# Minibinder variants against a HutD family protein

The binder covers a patch of β-strands and neighbouring loops on a HutD family protein from Xanthomonadales, a surface that mixes nonpolar, polar and charged side chains. All structures and binding effects here are computed, not measured, with a model's score deciding each comparison.

Target sequence: MLSIQAIPRNAQRDEPWANGAGSTTVILREPDTAEWRIRISVARVEKEGPFSELPGTRRTLVPLDAPMTLRFPDGSARTAARFGALHFDGAPAPTGLLPEGPTRDFNLMLRGDAQGKALPRTLVDSMLLPIESGLRWLVYLDSGRAVLRAGGVQELGLNPHDAALVVPSGDAPRILIEGAGEIVLVKLYA

Starting minibinder, 64 residues: REHYIVHAYSKGGKNLLQLFADDKDRAVAWLLLYLQGKGAEVTEEMLRELLRDARPGEGTHIRV

Co-folded model of the target and the binder:
């Protein structure tokens, strides 16, 4: 039984924005319908502008190239540096500002009782992640190269912009990631 | 739940391992296994002392 599910870049769905101000690459959408509870994506943000209103959605945004500032309707503003994180509600939607120009953003969106957390990291040599019932890991490689290993016999190589979903197996108490690069980990419950 | 996050380095400052673990006992067990596999001379007692003040969600840096 496989405990590592490949999501290579060529299997990810690209969705250009209607307004021409960017595009989104969807890495994971569960269920894969309009009524999704988990959505993980990389957006290419070319211009400043309003975010979509997403009621009931809890969001994490990780800038991948340059910082992003979010200006909220209450007048507040918050900035994340490259590989930092911003946590916010999808409604009322903020305006995205690009203080150092265009950037890609890694997005984790959760609805209902879905739970998860995005963890941007630098991979230098080895990383060990726990496996437990109900816990899944999505691994996204943004730069460099990595190999994921589970159960001693399963392995999957990742190139930049590839992802993988690691699902619990009774034989693999932990995941080993080896390589070097910039990575976003997402822990997902149920 | 937040995980323990441990960054382990050699005496010379080389990165050996970045570990995420559910609890301190598991962190110690996995650090012992993998660091010994990388040639570090570590014991459970040493690792528990190094992680004495570790808290979930916070990075802990150890040198072995």

Each variant adds one or more swaps to the best design so far and is compared with it. Swaps always refer to binder positions. The starting design is the first reference, and the model cannot place it on the target with confidence.

1. H3→R/L19→R is inferior to the starting design by the score. The swaps put long, positively charged side chains in the binder's N-terminal loop and second strand. Neither design has a reliable position on the target, so contacts cannot explain the drop, and the two swaps cannot be judged separately. The starting design stays.

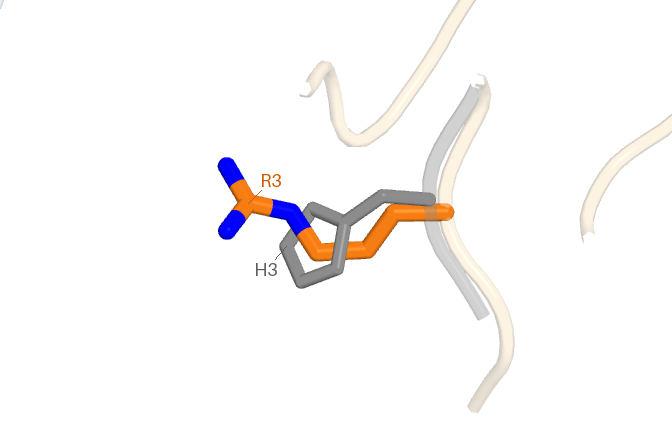
Close-up of H3→R, with the old side chain gray and the new one orange; target residues, blue in the close-ups, are too distant to be drawn here. The close-ups each come from a single predicted structure, whose polar contacts are dashed; a bond that most other predictions lack is treated as absent in the text.

2. With L19→F/K38→R, predicted affinity decreases. A leucine in the binder's second strand becomes aromatic, and a lysine in its helix becomes another positive residue. The placement on the target is again uncertain, which leaves the result without a structural explanation. Neither swap is kept.

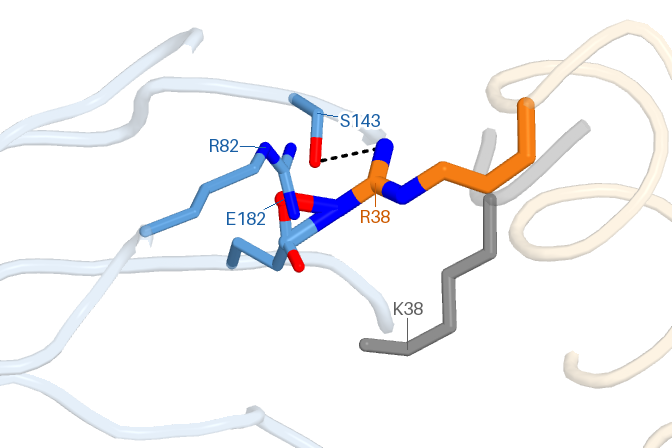
Close-up of K38→R with target R82, S143 and E182.

3. L33→E/Y34→F is far superior by the score, and the binder now takes up a well-defined position. Both swaps lie in its helix. Binder E33 forms a salt bridge with target R174, which leucine could not do. Binder F34, lacking the tyrosine hydroxyl, rests against target S126 and L128. The charge pair and the less polar ring could each help seat the helix, but they arrive together, so neither can take the credit alone. Both are carried forward.

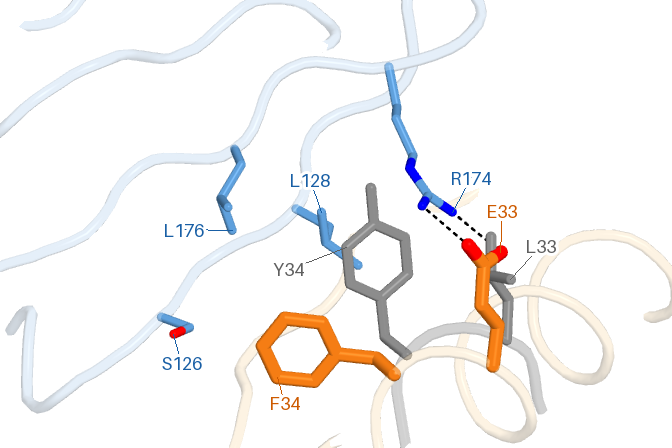
Close-up of L33→E/Y34→F with target S126, L128, R174 and L176.

4. D22→V increases predicted affinity. In this binder loop, the aspartate lies against target E132, putting two negative charges close together. Valine keeps the contact without the charge and also meets the nonpolar ring of target P130. Relief of repulsion is a likely reason for the gain, perhaps helped by the new packing. The gain comes even though binder F34 loses touch with target L128. V22 joins the best design so far.

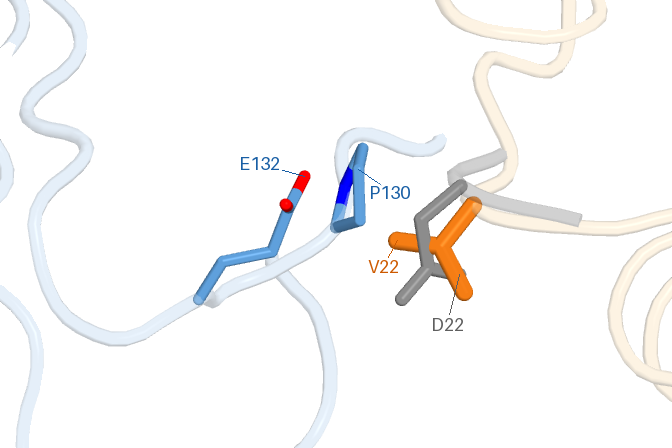
Close-up of D22→V with target P130 and E132.

5. L17→Q is expected to hurt greatly. Binder L17, in the second strand, lies across target S126, M127 and L128, the stretch with which that strand pairs. With glutamine here, the model no longer places the binder reliably. Glutamine is similar in size but ends in a polar amide, which suggests that nonpolar cover over the paired strands matters. L17 stays.

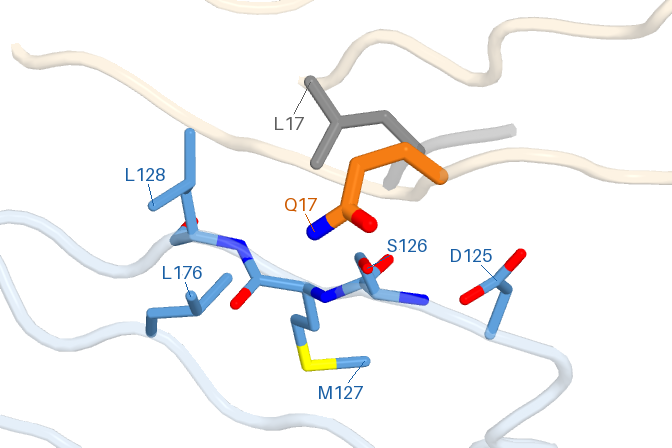
Close-up of L17→Q with target S126, M127 and L128.

6. Predicted affinity decreases sharply with L17→R/F20→A. Both positions are in the binder's second strand. Binder F20 sits among target L119, L129, P130, W137 and L185, while its backbone hydrogen-bonds to that of target L128. The variant has no dependable placement. Alanine would leave this hydrophobic pocket largely empty, and arginine would bring a charge to the surface that binder L17 covers. Since a swap at position 17 alone is enough to unsettle the complex, the share due to F20→A is unknown. Both swaps are dropped.

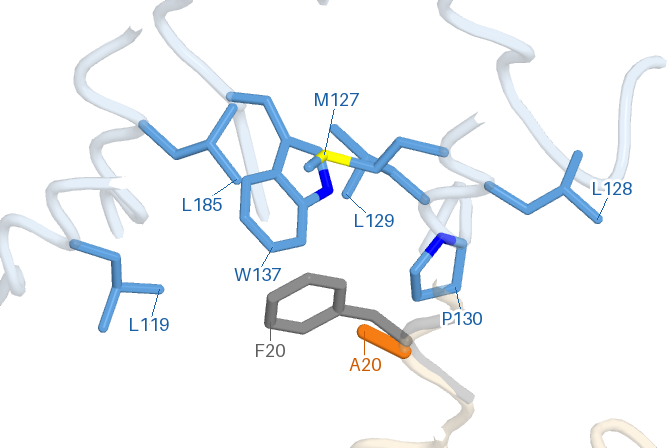
Close-up of F20→A with target L119, L129, P130, W137 and L185.

7. H3→D is far inferior by the score. From the binder's N-terminal loop, histidine lies against target P130, W137 and K187 and hydrogen-bonds to target E132 and K187. Aspartate trades all of this for a salt bridge with K187. Binder R1 also loses its contacts with target Y189, and binder F20 parts from target W137, although binder F34 regains target L128. A charge pair apparently cannot replace a ring that both packs and hydrogen-bonds, and a negative charge may also sit poorly near target E132. H3 is retained.

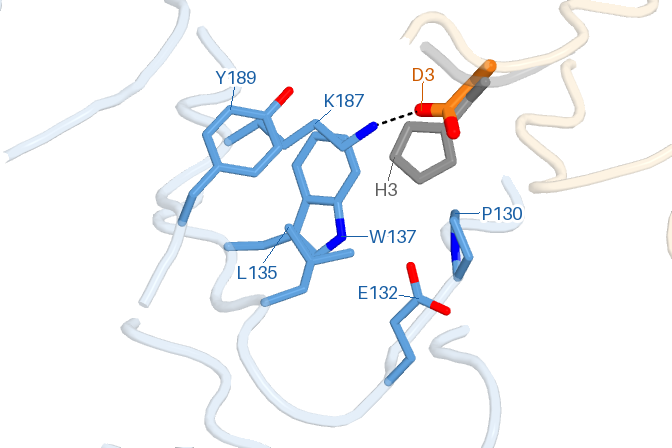
Close-up of H3→D with target P130, E132, W137 and K187.

8. K14→Y leaves predicted affinity about the same. The lysine, in a binder loop, only grazes target D125, and the tyrosine finds no lasting contact. The opposite charges of lysine and aspartate seem to contribute little at this edge of the interface, and the aromatic ring has no steady partner. The best design so far keeps K14.

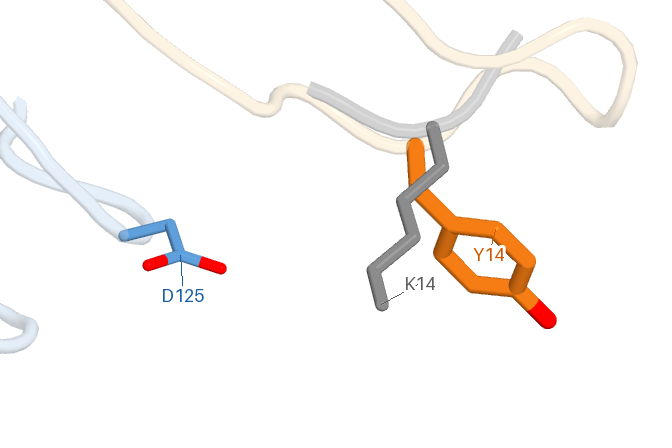
Close-up of K14→Y with target D125.

9. H3→E/Q18→I brings a large decrease in predicted affinity. Binder E3 touches target K187 and forms a salt bridge with it, but lacks the histidine's contacts with target P130, E132 and W137. In the binder's second strand, I18 preserves the backbone hydrogen bonds to target S126 and L128 and the packing against target M127. Elsewhere, binder R1, F20 and V22 lose packing with target Y189, W137 and E132, respectively. The resemblance to H3→D points to position 3, although a cost from Q18→I cannot be excluded. Neither swap goes forward.

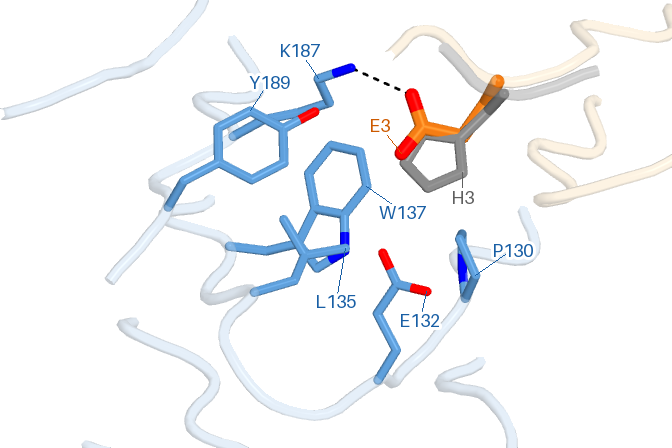
Close-up of H3→E with target P130, E132, W137 and K187.

10. E2→D is roughly level with the best design so far by the score. The swap shortens an acidic side chain in the binder's N-terminal loop. Both versions only brush target K117 and K187, so the charge is conserved and there is little close contact to disturb. E2 stays.

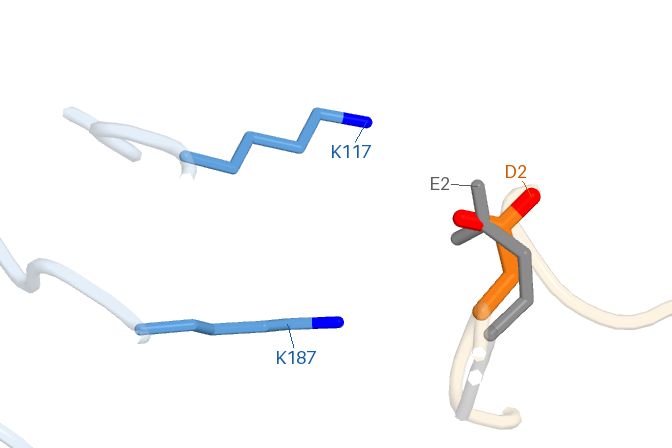
Close-up of E2→D with target K117 and K187.

11. W30→D is expected neither to help nor to hurt appreciably. The tryptophan, on the binder's helix, spreads over target P130, P173 and R174. Aspartate reaches only R174 but adds a salt bridge to it. Binder F34 regains target L128, while packing is lost between binder R1 and target Y189 and between binder F20 and target W137. The new charge pair may offset the lost surface contact, letting very different side chains serve about equally. The design keeps W30.

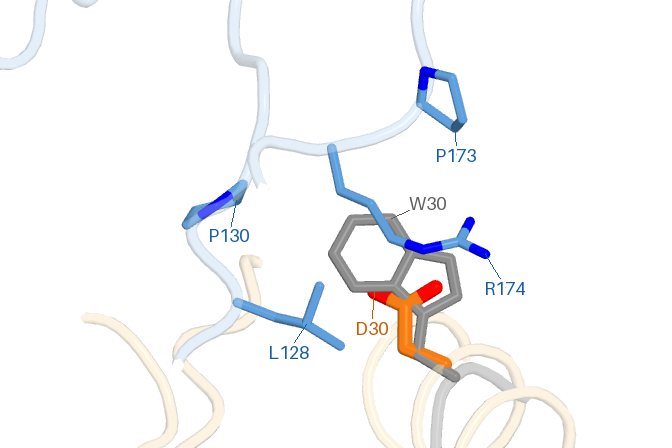
Close-up of W30→D with target L128, P130, P173 and R174.

12. By the score, L19→P/F20→H is far inferior. In the binder's second strand, L19 leans on target L128 and F20 fills the hydrophobic pocket; after the swaps, the binder's position becomes uncertain. Proline has no backbone NH and fits poorly within a β-strand, so it may distort the segment that pairs with the target. Histidine is smaller and more polar than phenylalanine and may suit the pocket less well. Either or both could be responsible, and neither is kept.

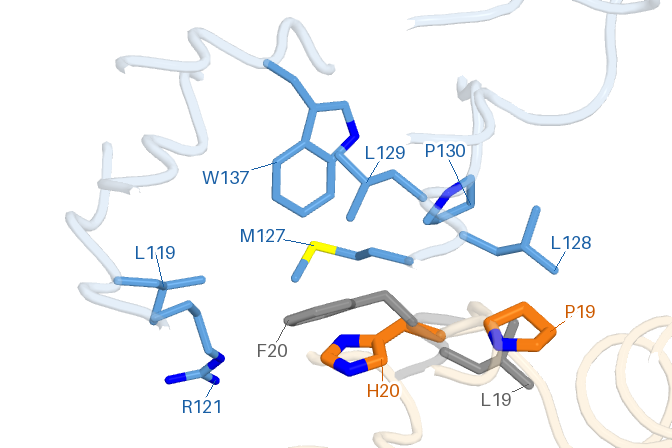
Close-up of L19→P/F20→H with target L119, L128, L129, P130 and W137.

13. G59→D is expected to help. Glycine, in the binder's third strand, has no lasting contact with the target, whereas aspartate forms a salt bridge with target R121. Binder H7 also gains a hydrogen bond to R121, while binder H3 loses its packing with target P130. The benefit probably comes from pairing with the arginine from a position that had no side-chain contacts to give up. D59 is carried forward with V22, E33 and F34.

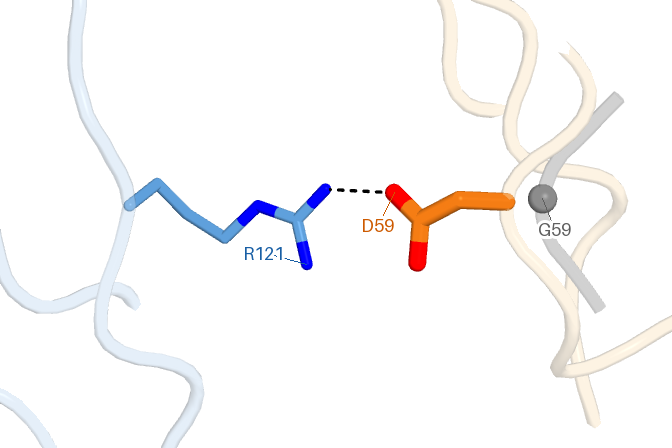
Close-up of G59→D with target R121.

14. F20→L decreases predicted affinity greatly. In the best design so far, binder F20 nestles among target R121, L129, W137 and L185. Leucine keeps the backbone hydrogen bond with target L128, but its side chain reaches only target L129. Binder H3, H7 and L17 also lose contacts with target W137, R121 and M127, respectively, and new contacts from binder R1 and W30 do not compensate. Hydrophobic character alone appears insufficient: the pocket seems to need the reach and flat face of a ring. F20 remains.

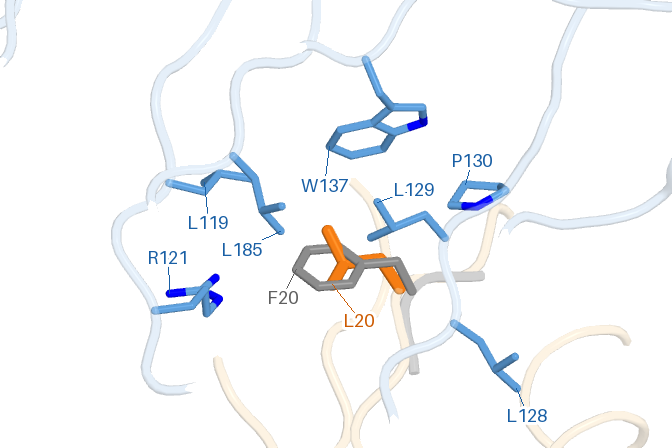
Close-up of F20→L with target R121, L129, W137 and L185.

15. With V22→M, predicted affinity is essentially unchanged. Methionine in this binder loop still touches target E132 but loses valine's contact with target P130. Target R121 gains packing from binder I5 and loses its hydrogen bond with binder H7. That two uncharged side chains do about equally well suggests that the gain from D22→V owes more to removing the negative charge than to touching P130. V22 is kept.

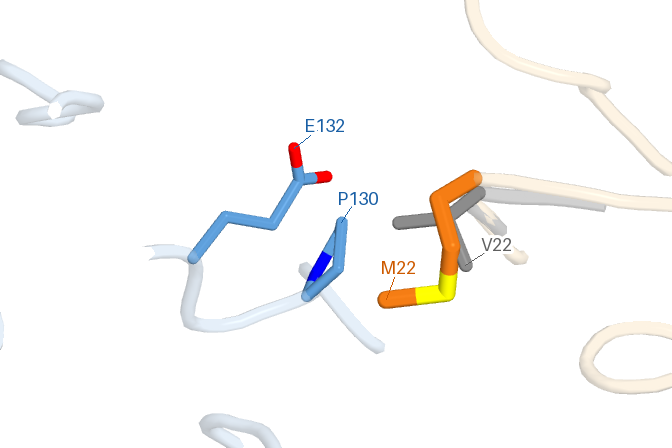
Close-up of V22→M with target P130 and E132.

16. F20→W is inferior by the score. Tryptophan keeps the phenylalanine's contacts and adds target L119 and P130, while the binder's helix gains packing with target L128 and L176. However, binder H3 no longer packs against target W137 and K187, and binder H7 loses its hydrogen bond to target R121. The larger ring may fill the pocket at its neighbours' expense, so broader contact need not mean a better design. The penalty is smaller than for leucine, but F20 stays.

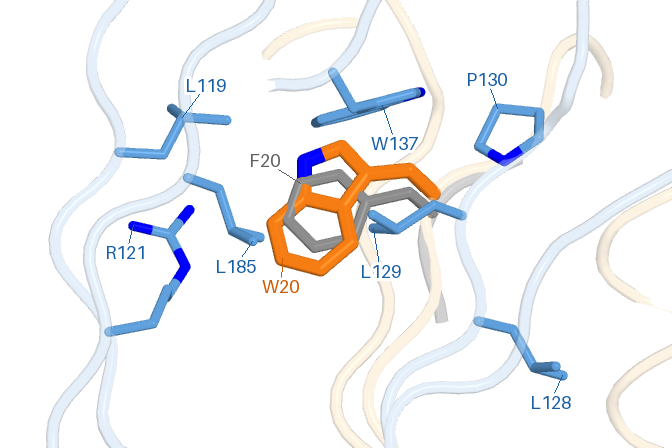
Close-up of F20→W with target L119, R121, L129, P130, W137 and L185.

The best design overall is variant 13, which carries D22→V/L33→E/Y34→F/G59→D. It is far superior to the starting design by the score, and its interface is predicted with confidence.

Final sequence: REHYIVHAYSKGGKNLLQLFAVDKDRAVAWLLEFLQGKGAEVTEEMLRELLRDARPGEDTHIRV

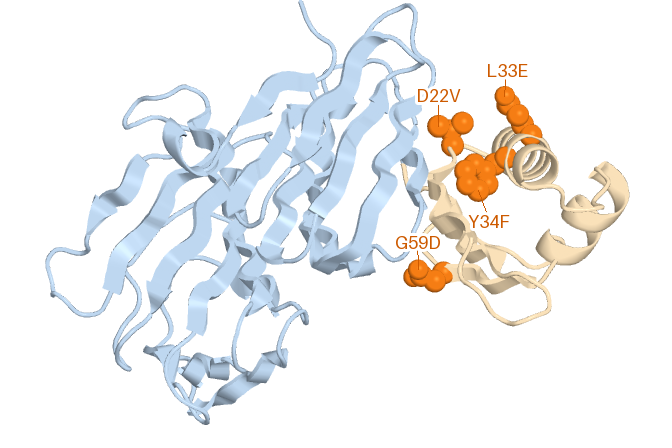
The whole final complex, with the target pale blue, the binder pale orange and the side chains that differ from the start shown as orange spheres.

Against this target, the predictions favor a binder strand that pairs with target S126 and L128, here through the backbones of binder Q18 and F20. Along that strand they favor nonpolar leucine at position 17, and phenylalanine at position 20 to fill the pocket lined by target R121, L129, W137 and L185. Beside the pocket, they favor histidine at binder position 3, which packs against target W137 and hydrogen-bonds to target E132 and K187.

Around this core, the predictions favor attention to the target's charges: an acid at binder position 59 facing target R121, and an uncharged residue at binder position 22 beside target E132. Binder E33, which pairs with target R174, and F34 are supported only in combination. Binder positions 2, 14 and 30 tolerate the swaps tried. The changes to avoid are those expected to weaken binding: a polar or charged residue at position 17, a smaller or bulkier replacement for F20, an acid at position 3 or 22, and probably proline in the pairing strand.